A nanobody against a Butyrivibrio ParE toxin

A surface that mixes hydrocarbon with negative charge poses a double problem. A binder must cover the nonpolar side chains without stripping water from neighbouring carboxylates and leaving them unpaired. The largely helical site considered here, on the ParE toxin of a type II toxin-antitoxin system from an unclassified Butyrivibrio, is such a surface. All structures and effects are computed, with each outcome drawn from a comparison of modelled interfaces and none from measurement.

The target sequence is: MNVFEVKATTQAEEQIREIAYHISVTLQAPDAAAAMLDDLDEAFETISKNPERQFLVEEEPWHSEGVRKIKVKNYLVYFWIDIEHAAVQVTGVCYAKRDQKKFLSKMDLH

The starting nanobody is: QVQLVESGGGLVQPGGSLRLSCVASGFTYGPRSANWFRQAPGKEREFVAGVYEFVDLTYYADSVKGRFTVSRDDAKNTVYLQMNSLKPEDTGVYYCKRRWSPRGGILWGQGTQVTVSS

In silico complex, binder last:
């Protein structure tokens, strides 16, 4: 049962492409890239159904903006809930070990 | 009923071309990833090529880069594998793998035989 449509900002889409390209081409592991994309799809379904169950980002202004995160193995997915349009806007996808404060400082919400 | 049906396999000479199709039917949720795998006699199934719909990304095994192209026709719910410059080592059964539902909803087709021989 899908409740919310999952969308992504242009920036988030580029981040997904970059991660997949890095795994498939740079690391020469296209099977691993396919597996990561499957994991990402599973996370998208989770936030499609129960987006409010995911923790808010603690740092301001993201907390007040309603930005939430979900961990997908070694990755974090940032998103917010667009109640008006029954959608979840994915705003960022990155390695969890990256400097998240720096990542958030450059994240587009739209 | 949810189904994946591959077609387009056959016998072809080295250097020839084939176009494989994977038609999905009965899907109420659009597939987000589609992957081609192949299996030669006595070998394990290996990844060939894939596409990820959400960001329109394609990716390939090193052994087929520059020779194979994966594409989609969303209106027909079909994924294609264009195979050019075929070699005997490309011989095998080609399978389509697509995600049908969120959890545990990965489907495989029954496969289509590709034989590259004189």
């Amino acid at each position: 049962m899908n409740v919310f449509e999952v969308k992504a900002t242009t920036q988030a889409e580029e981040q997904i492409r970059e991660i997949a390209y890095h795994i498939s081409v740079t690391l020469q592991a296209p099977d691993a890239a396919a597996a990561m994309l499957d994991d990402l799809d599973e996370a998208f379904e989770t936030i499609s159904k129960n987006p409010e169950r995911q923790f808010l980002v603690e740092e301001e202004p993201w907390h007040s903006e309603g930005v939430r995160k979900i961990k997908v193995k070694n990755y974090l997915v940032y998103f917010w809930i667009d109640i008006e349009h029954a959608a979840v806007q994915v705003t960022g996808v990155c390695y969890a070990k990256r400097d998240q404060k720096k990542f958030l400082s450059k994240m587009d919400l739209h | 009923q949810v189904q994946l049906v591959e077609s387009g396999g056959g016998l072809v000479q080295p250097g020839g071309s084939l176009r494989l199709s994977c038609v999905a039917s009965g899907f109420t949720y659009g597939p987000r990833s589609a992957n081609w795998f192949r299996q030669a006699p006595g070998k394990e199934r290996e990844f060939v090529a894939g596409v990820y719909e959400f960001v329109d990304l394609t990716y390939y095994a090193d052994s087929v880069k520059g020779r194979f192209t994966v594409s989609r026709d969303d209106a027909k719910n079909t994924v294609y594998l264009q195979m050019n410059s075929l070699k005997p080592e490309d011989t095998g059964v080609y399978y389509c793998k697509r995600r049908w539902s969120p959890r545990g909803g990965i489907l495989w087709g029954q496969g289509t035989q590709v034989t590259v021989s004189s």

Numbering is sequential along each chain and follows no antibody scheme. At the outset, the binder's CDR2 lays Tyr52, Phe54, Val55 and Tyr59 over a mostly nonpolar patch that includes target Ile16, Leu37 and Phe44. CDR1 and CDR3 face target Asp38, Asp41 and Glu45, while framework Phe47 rests on target Pro30 and Asp31. Each trial mutates the working design, the best so far, and is compared with it.

The first trial changes Arg32 to Glu in CDR1 and Tyr52 to Arg in CDR2, and the variant is predicted to be a severely compromised binder. Both original residues touch target Asp41, and Tyr52 also covers Ile16 and Leu37. The variant has no reliable pose to inspect, but placing an acid near an acid and a charge against hydrocarbon could each be costly.

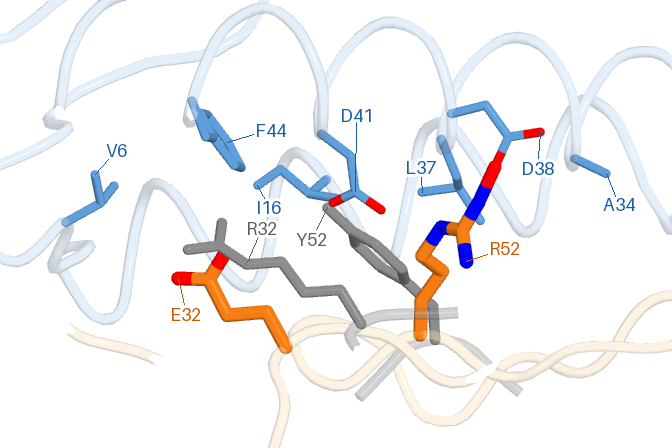
Tyr52 to Arg and Arg32 to Glu near target Ile16, Leu37 and Asp41, with old side chains gray, new ones orange and target residues blue. Throughout, dashed lines are the polar contacts of just the one model drawn; some don't hold up in repeat predictions, and the text doesn't count them.

If the binder takes on Arg32 to Asp and, in CDR3, Arg99 to Lys, its engagement will likely be greatly impaired. Both arginines lie against target Asp41, and again the model cannot place the variant with confidence. Charge repulsion at position 32 is a plausible cause, though the lysine may contribute.

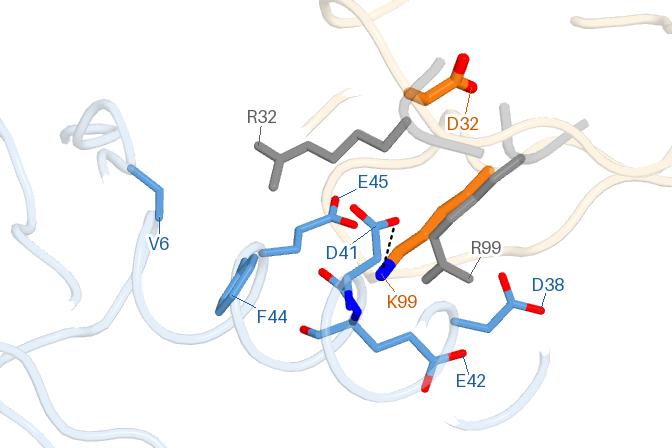
Arg99 to Lys and Arg32 to Asp near target Asp38, Asp41 and Glu42.

Carrying Arg103 to Gly in CDR3, the binder forms a stronger predicted interaction. The arginine only grazes target Glu42, whereas the glycine backbone hydrogen-bonds to Glu45. Removing a little-used side chain may let the loop settle against the helix. This variant becomes the working design.

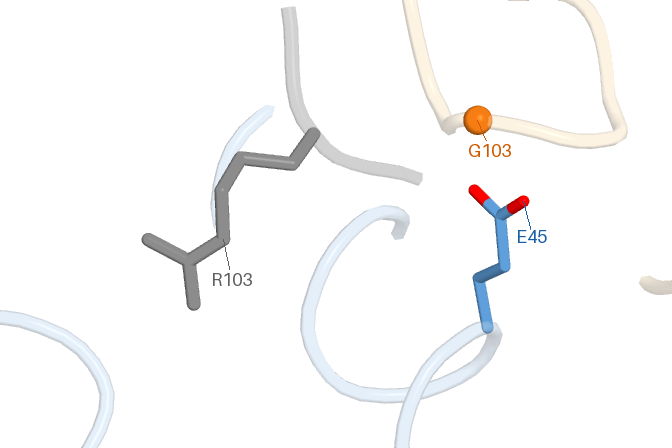
Arg103 to Gly beside target Glu45, with the old binder laid onto the new pose.

The variant with Asn35 to His in CDR1 and Lys97 to His in CDR3 is modelled as a poorer binder. His35 sits more closely on target Ala34, but His97, shorter than lysine and mostly neutral, gives up the salt bridge to Asp38. The binder's Gly103 also loses its hydrogen bond, and these polar losses probably outweigh the added packing.

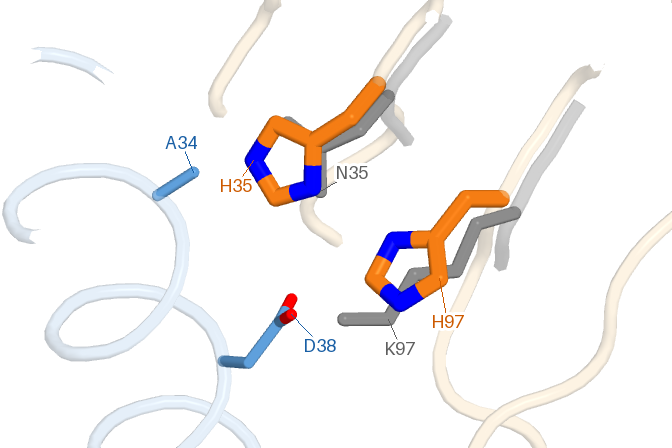
Asn35 to His and Lys97 to His beside target Ala34 and Asp38.

With Phe54 to Asp in CDR2 and Ser101 to Ala in CDR3, engagement is expected to fall sharply. Phe54 covers target Val6, Lys7, Ala8, Ile16 and Phe44, and Ser101 hydrogen-bonds to Glu45. No dependable pose emerges, but a carboxylate seems ill suited to that largely nonpolar patch, and alanine lacks the serine's hydroxyl.

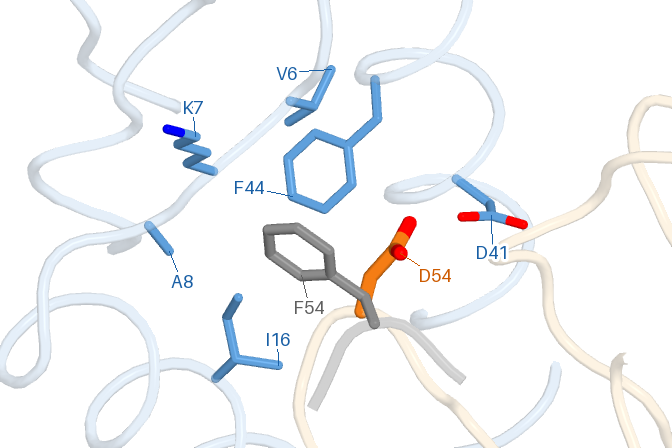
Phe54 to Asp near target Val6, Ile16 and Phe44, with the variant laid onto the earlier design's pose.

Combining Arg32 to Lys with Phe54 to Ile gives a weaker predicted interaction. Lys32 still touches target Asp41 but lacks the earlier backbone hydrogen bond. Ile54 reaches only Phe44 of the target, and the binder's Tyr52 slips off Leu40. A branched side chain apparently cannot span the area covered by a flat ring.

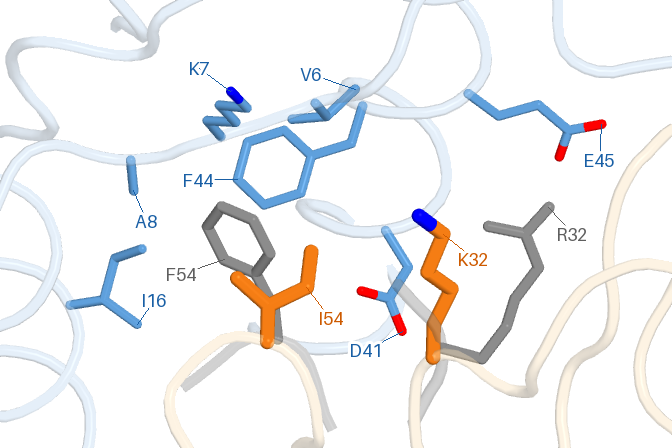
Phe54 to Ile and Arg32 to Lys near target Val6, Asp41 and Phe44.

Pairing Phe54 to Asp with Leu57 to Phe, also in CDR2, yields a compromised binder in the model. Asp54 leaves the nonpolar patch and merely brushes target Glu13, and the Gly103 hydrogen bond disappears. Phe57 gains packing on target Ala20 and Tyr21, and the binder's Arg32 reaches Val6 and Phe44, but these gains seem not to replace the ring at position 54.

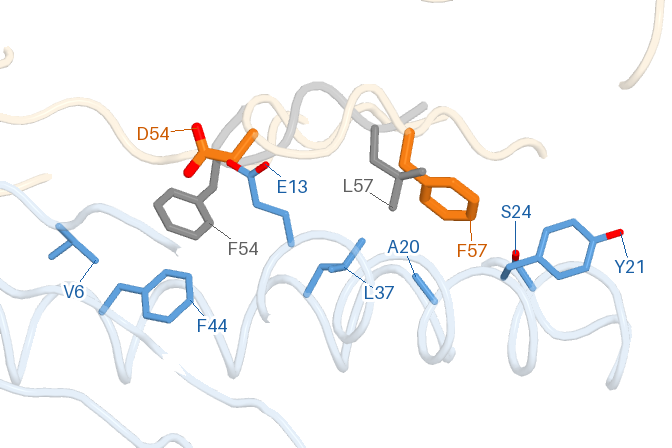
Phe54 to Asp and Leu57 to Phe near target Glu13, Ala20, Tyr21 and Phe44.

If the binder takes on Ser33 to Asn in CDR1 and Tyr52 to Trp, its engagement will likely be enhanced. Asn33 keeps the serine's hydrogen bonds to target Asp38 and Asp41, adds one to the Ala34 backbone and touches Leu37. Trp52 retains the tyrosine's packing, extends it to target Phe44 and hydrogen-bonds to Asp41. An indole suits this boundary, offering both a broad nonpolar face and a hydrogen-bond donor, though the two mutations' shares cannot be separated. The binder's Arg99 moves its salt bridge from target Glu42 to Glu45, and the gain comes despite loss of the Gly103 hydrogen bond. Both mutations are carried forward.

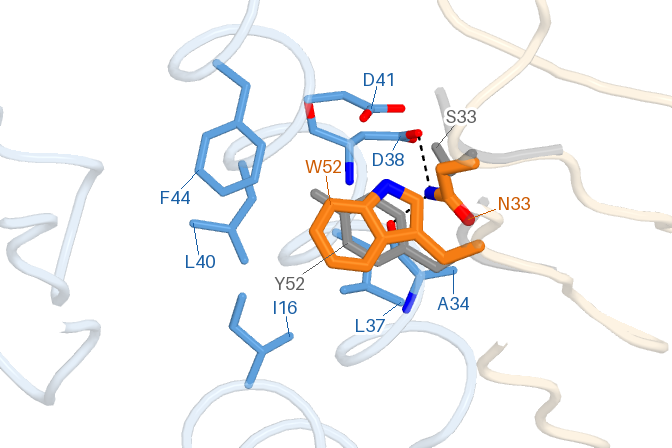
Tyr52 to Trp and Ser33 to Asn among target Ala34, Leu37, Asp38, Asp41 and Phe44.

Carrying Phe54 to Tyr and, in CDR3, Pro102 to Ser, the binder has a predicted interaction that roughly matches that of the working design. Tyr54 holds target Val6 and Phe44 but releases Lys7 and Ala8. Ser102 trades packing on target Glu45 and Lys49 for a backbone hydrogen bond to Glu45. Keeping a ring at position 54 may limit the cost. Neither mutation is adopted.

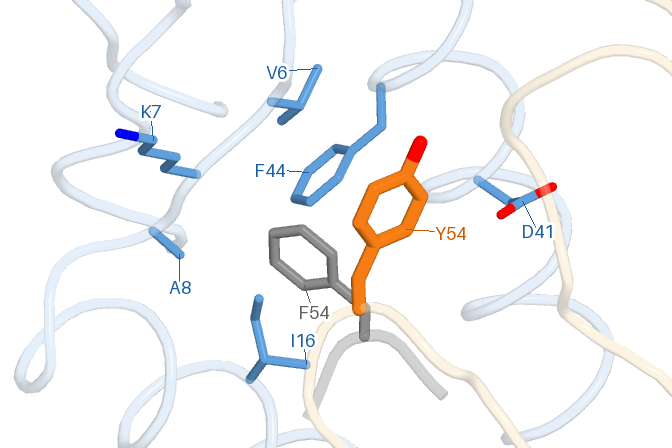
Phe54 to Tyr near target Val6, Lys7, Ala8 and Phe44.

The variant with Ser101 to Gly and Pro102 to Phe is modelled as about equivalent to the working design. Position 101 now only skims target Glu45 with either residue, and Phe102 meets Glu45 and Lys49 just as proline does. The larger ring finds no new partner, and the working design stands.

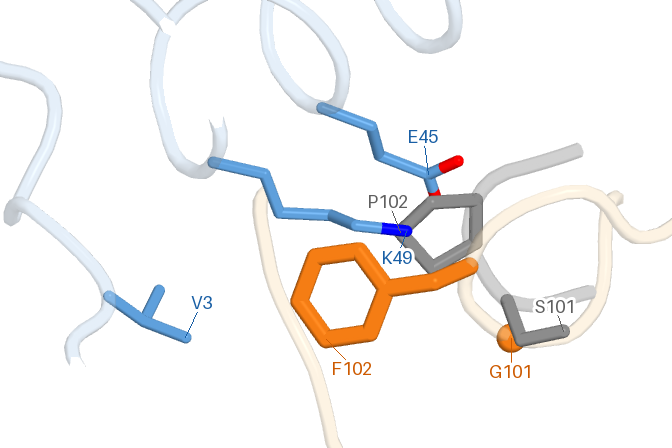
Pro102 to Phe and Ser101 to Gly near target Glu45 and Lys49.

With Tyr59 to His and Arg99 to Ala, engagement will likely be badly impaired. His59 stays on target Ala33 and Ala34 but no longer reaches Leu37. Ala99 surrenders the arginine's salt bridge to target Glu45, its hydrogen bond to the Asp41 backbone and most of its packing. Both residues are smaller, so lost coverage may matter as much as lost charge.

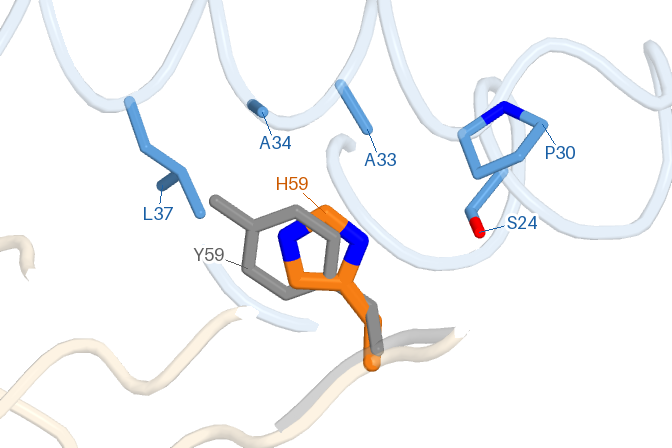
Tyr59 to His near target Ala33, Ala34 and Leu37.

Carrying Trp52 to Ala and Pro102 to Glu, the binder is predicted to interact more weakly. Ala52 keeps only target Leu37 from the indole's broad footprint and cannot hydrogen-bond to Asp41. Glu102 scarcely touches target Glu45, as might be expected of like charges. New hydrogen bonds from the binder's Asn33 and Asn35 apparently fail to compensate.

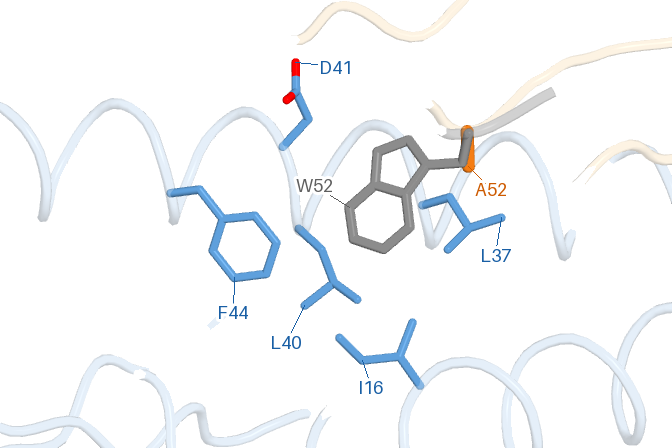
Trp52 to Ala among target Ile16, Leu37, Leu40, Asp41 and Phe44.

The single mutation Leu57 to Pro gives a much poorer binder in the model. Contact with target Leu37 vanishes, and the damage spreads along CDR2: Phe54 leaves target Val6 and Lys7, and Val55 loses its backbone hydrogen bond to Arg17. Proline restricts the backbone and lacks an amide hydrogen, so it probably distorts the loop.

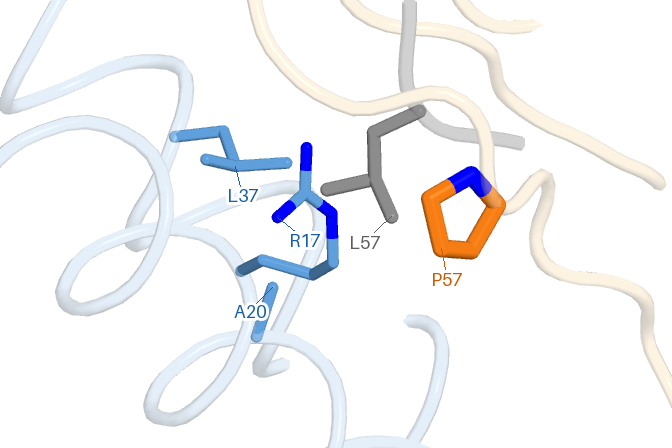
Leu57 to Pro near target Arg17, Ala20 and Leu37.

If the binder takes on Arg32 to Tyr and Lys97 to Asn, its engagement is expected to suffer greatly. Tyr32 lies against target Asp41 as the arginine does, but Asn97 makes no lasting contact, forfeiting the Asp38 salt bridge. That loss is the clearest explanation, although both mutations remove positive charge facing an acidic helix.

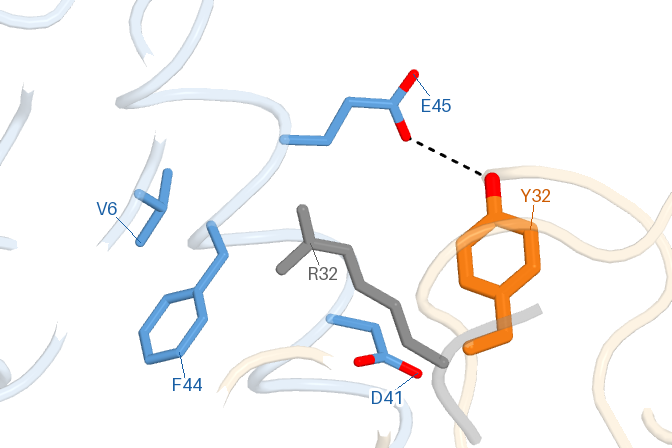
Arg32 to Tyr near target Asp41, Phe44 and Glu45.

Carrying Val55 to Leu and, in CDR3, Trp100 to Tyr, the binder forms a stronger predicted interaction. Leu55 preserves the valine's packing on target Glu13, Ile16 and Arg17 and its backbone hydrogen bond to Arg17. Neither residue at position 100 touches the target consistently, and the binder's Arg99 loses its Glu45 salt bridge and nearby packing. The contacts do not explain the gain. Both mutations enter the working design.

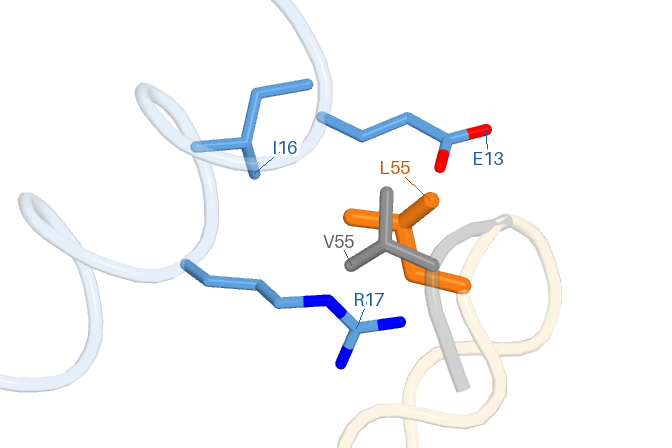
Val55 to Leu beside target Glu13, Ile16 and Arg17.

The variant with Tyr59 to Trp and Arg99 to Phe is predicted to be an improved binder. Tyr59 covers target Ala34 and Leu37; Trp59 also spreads over Ser24, Pro30 and Ala33 and hydrogen-bonds to the Pro30 backbone. Phe99 gives up the salt bridge that the arginine now makes with target Asp38 and lies against Asp41 and Glu42. The binder's Ile106 meets Asp38, and Ser101 regains its hydrogen bond to Glu45 as Pro102 moves off that residue. Broader coverage plausibly outweighs the lost charge, and both mutations are kept.

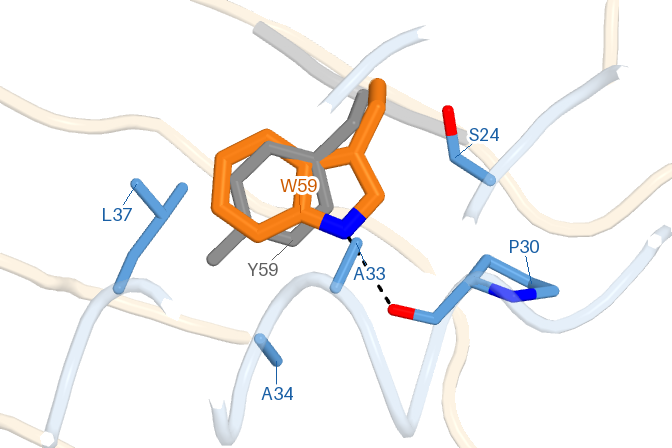
Tyr59 to Trp among target Ser24, Pro30, Ala33, Ala34 and Leu37.

This variant is the best overall, with a confidently modelled interface and far better predicted binding than the start. It carries Asn33, Trp52, Leu55, Trp59, Phe99, Tyr100 and Gly103.

Its sequence is: QVQLVESGGGLVQPGGSLRLSCVASGFTYGPRNANWFRQAPGKEREFVAGVWEFLDLTWYADSVKGRFTVSRDDAKNTVYLQMNSLKPEDTGVYYCKRFYSPGGGILWGQGTQVTVSS

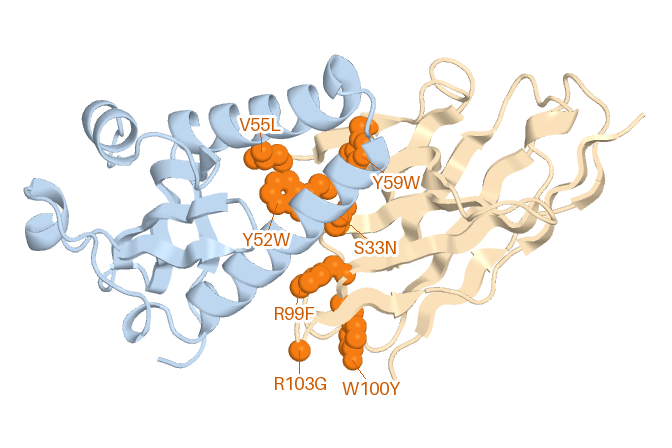
The whole final complex, with the target pale blue, the binder pale orange and side chains that differ from the start as orange spheres.

For this target, the predictions favor a CDR2 rich in large nonpolar side chains: tryptophan at binder position 52 to span target Ile16, Leu37, Phe44 and Asp41, an aromatic ring at 54 over Val6 and Phe44, leucine at 55 against Ile16, and tryptophan at 59 near Pro30 and Ala34. Along the acidic helix they favor hydrogen-bonding Asn33, Lys97 paired with target Asp38, and retention of Arg32 beside Asp41. Binder position 99 appears to accept bulk without charge, 103 does better as glycine than as arginine, and 101 and 102 are fairly tolerant. Because most mutations come in pairs, most of these preferences remain inferences. The predictions disfavor acidic binder residues facing the target's carboxylates, small or charged residues at 52 and 54, loss of the lysine at 97, and proline at 57.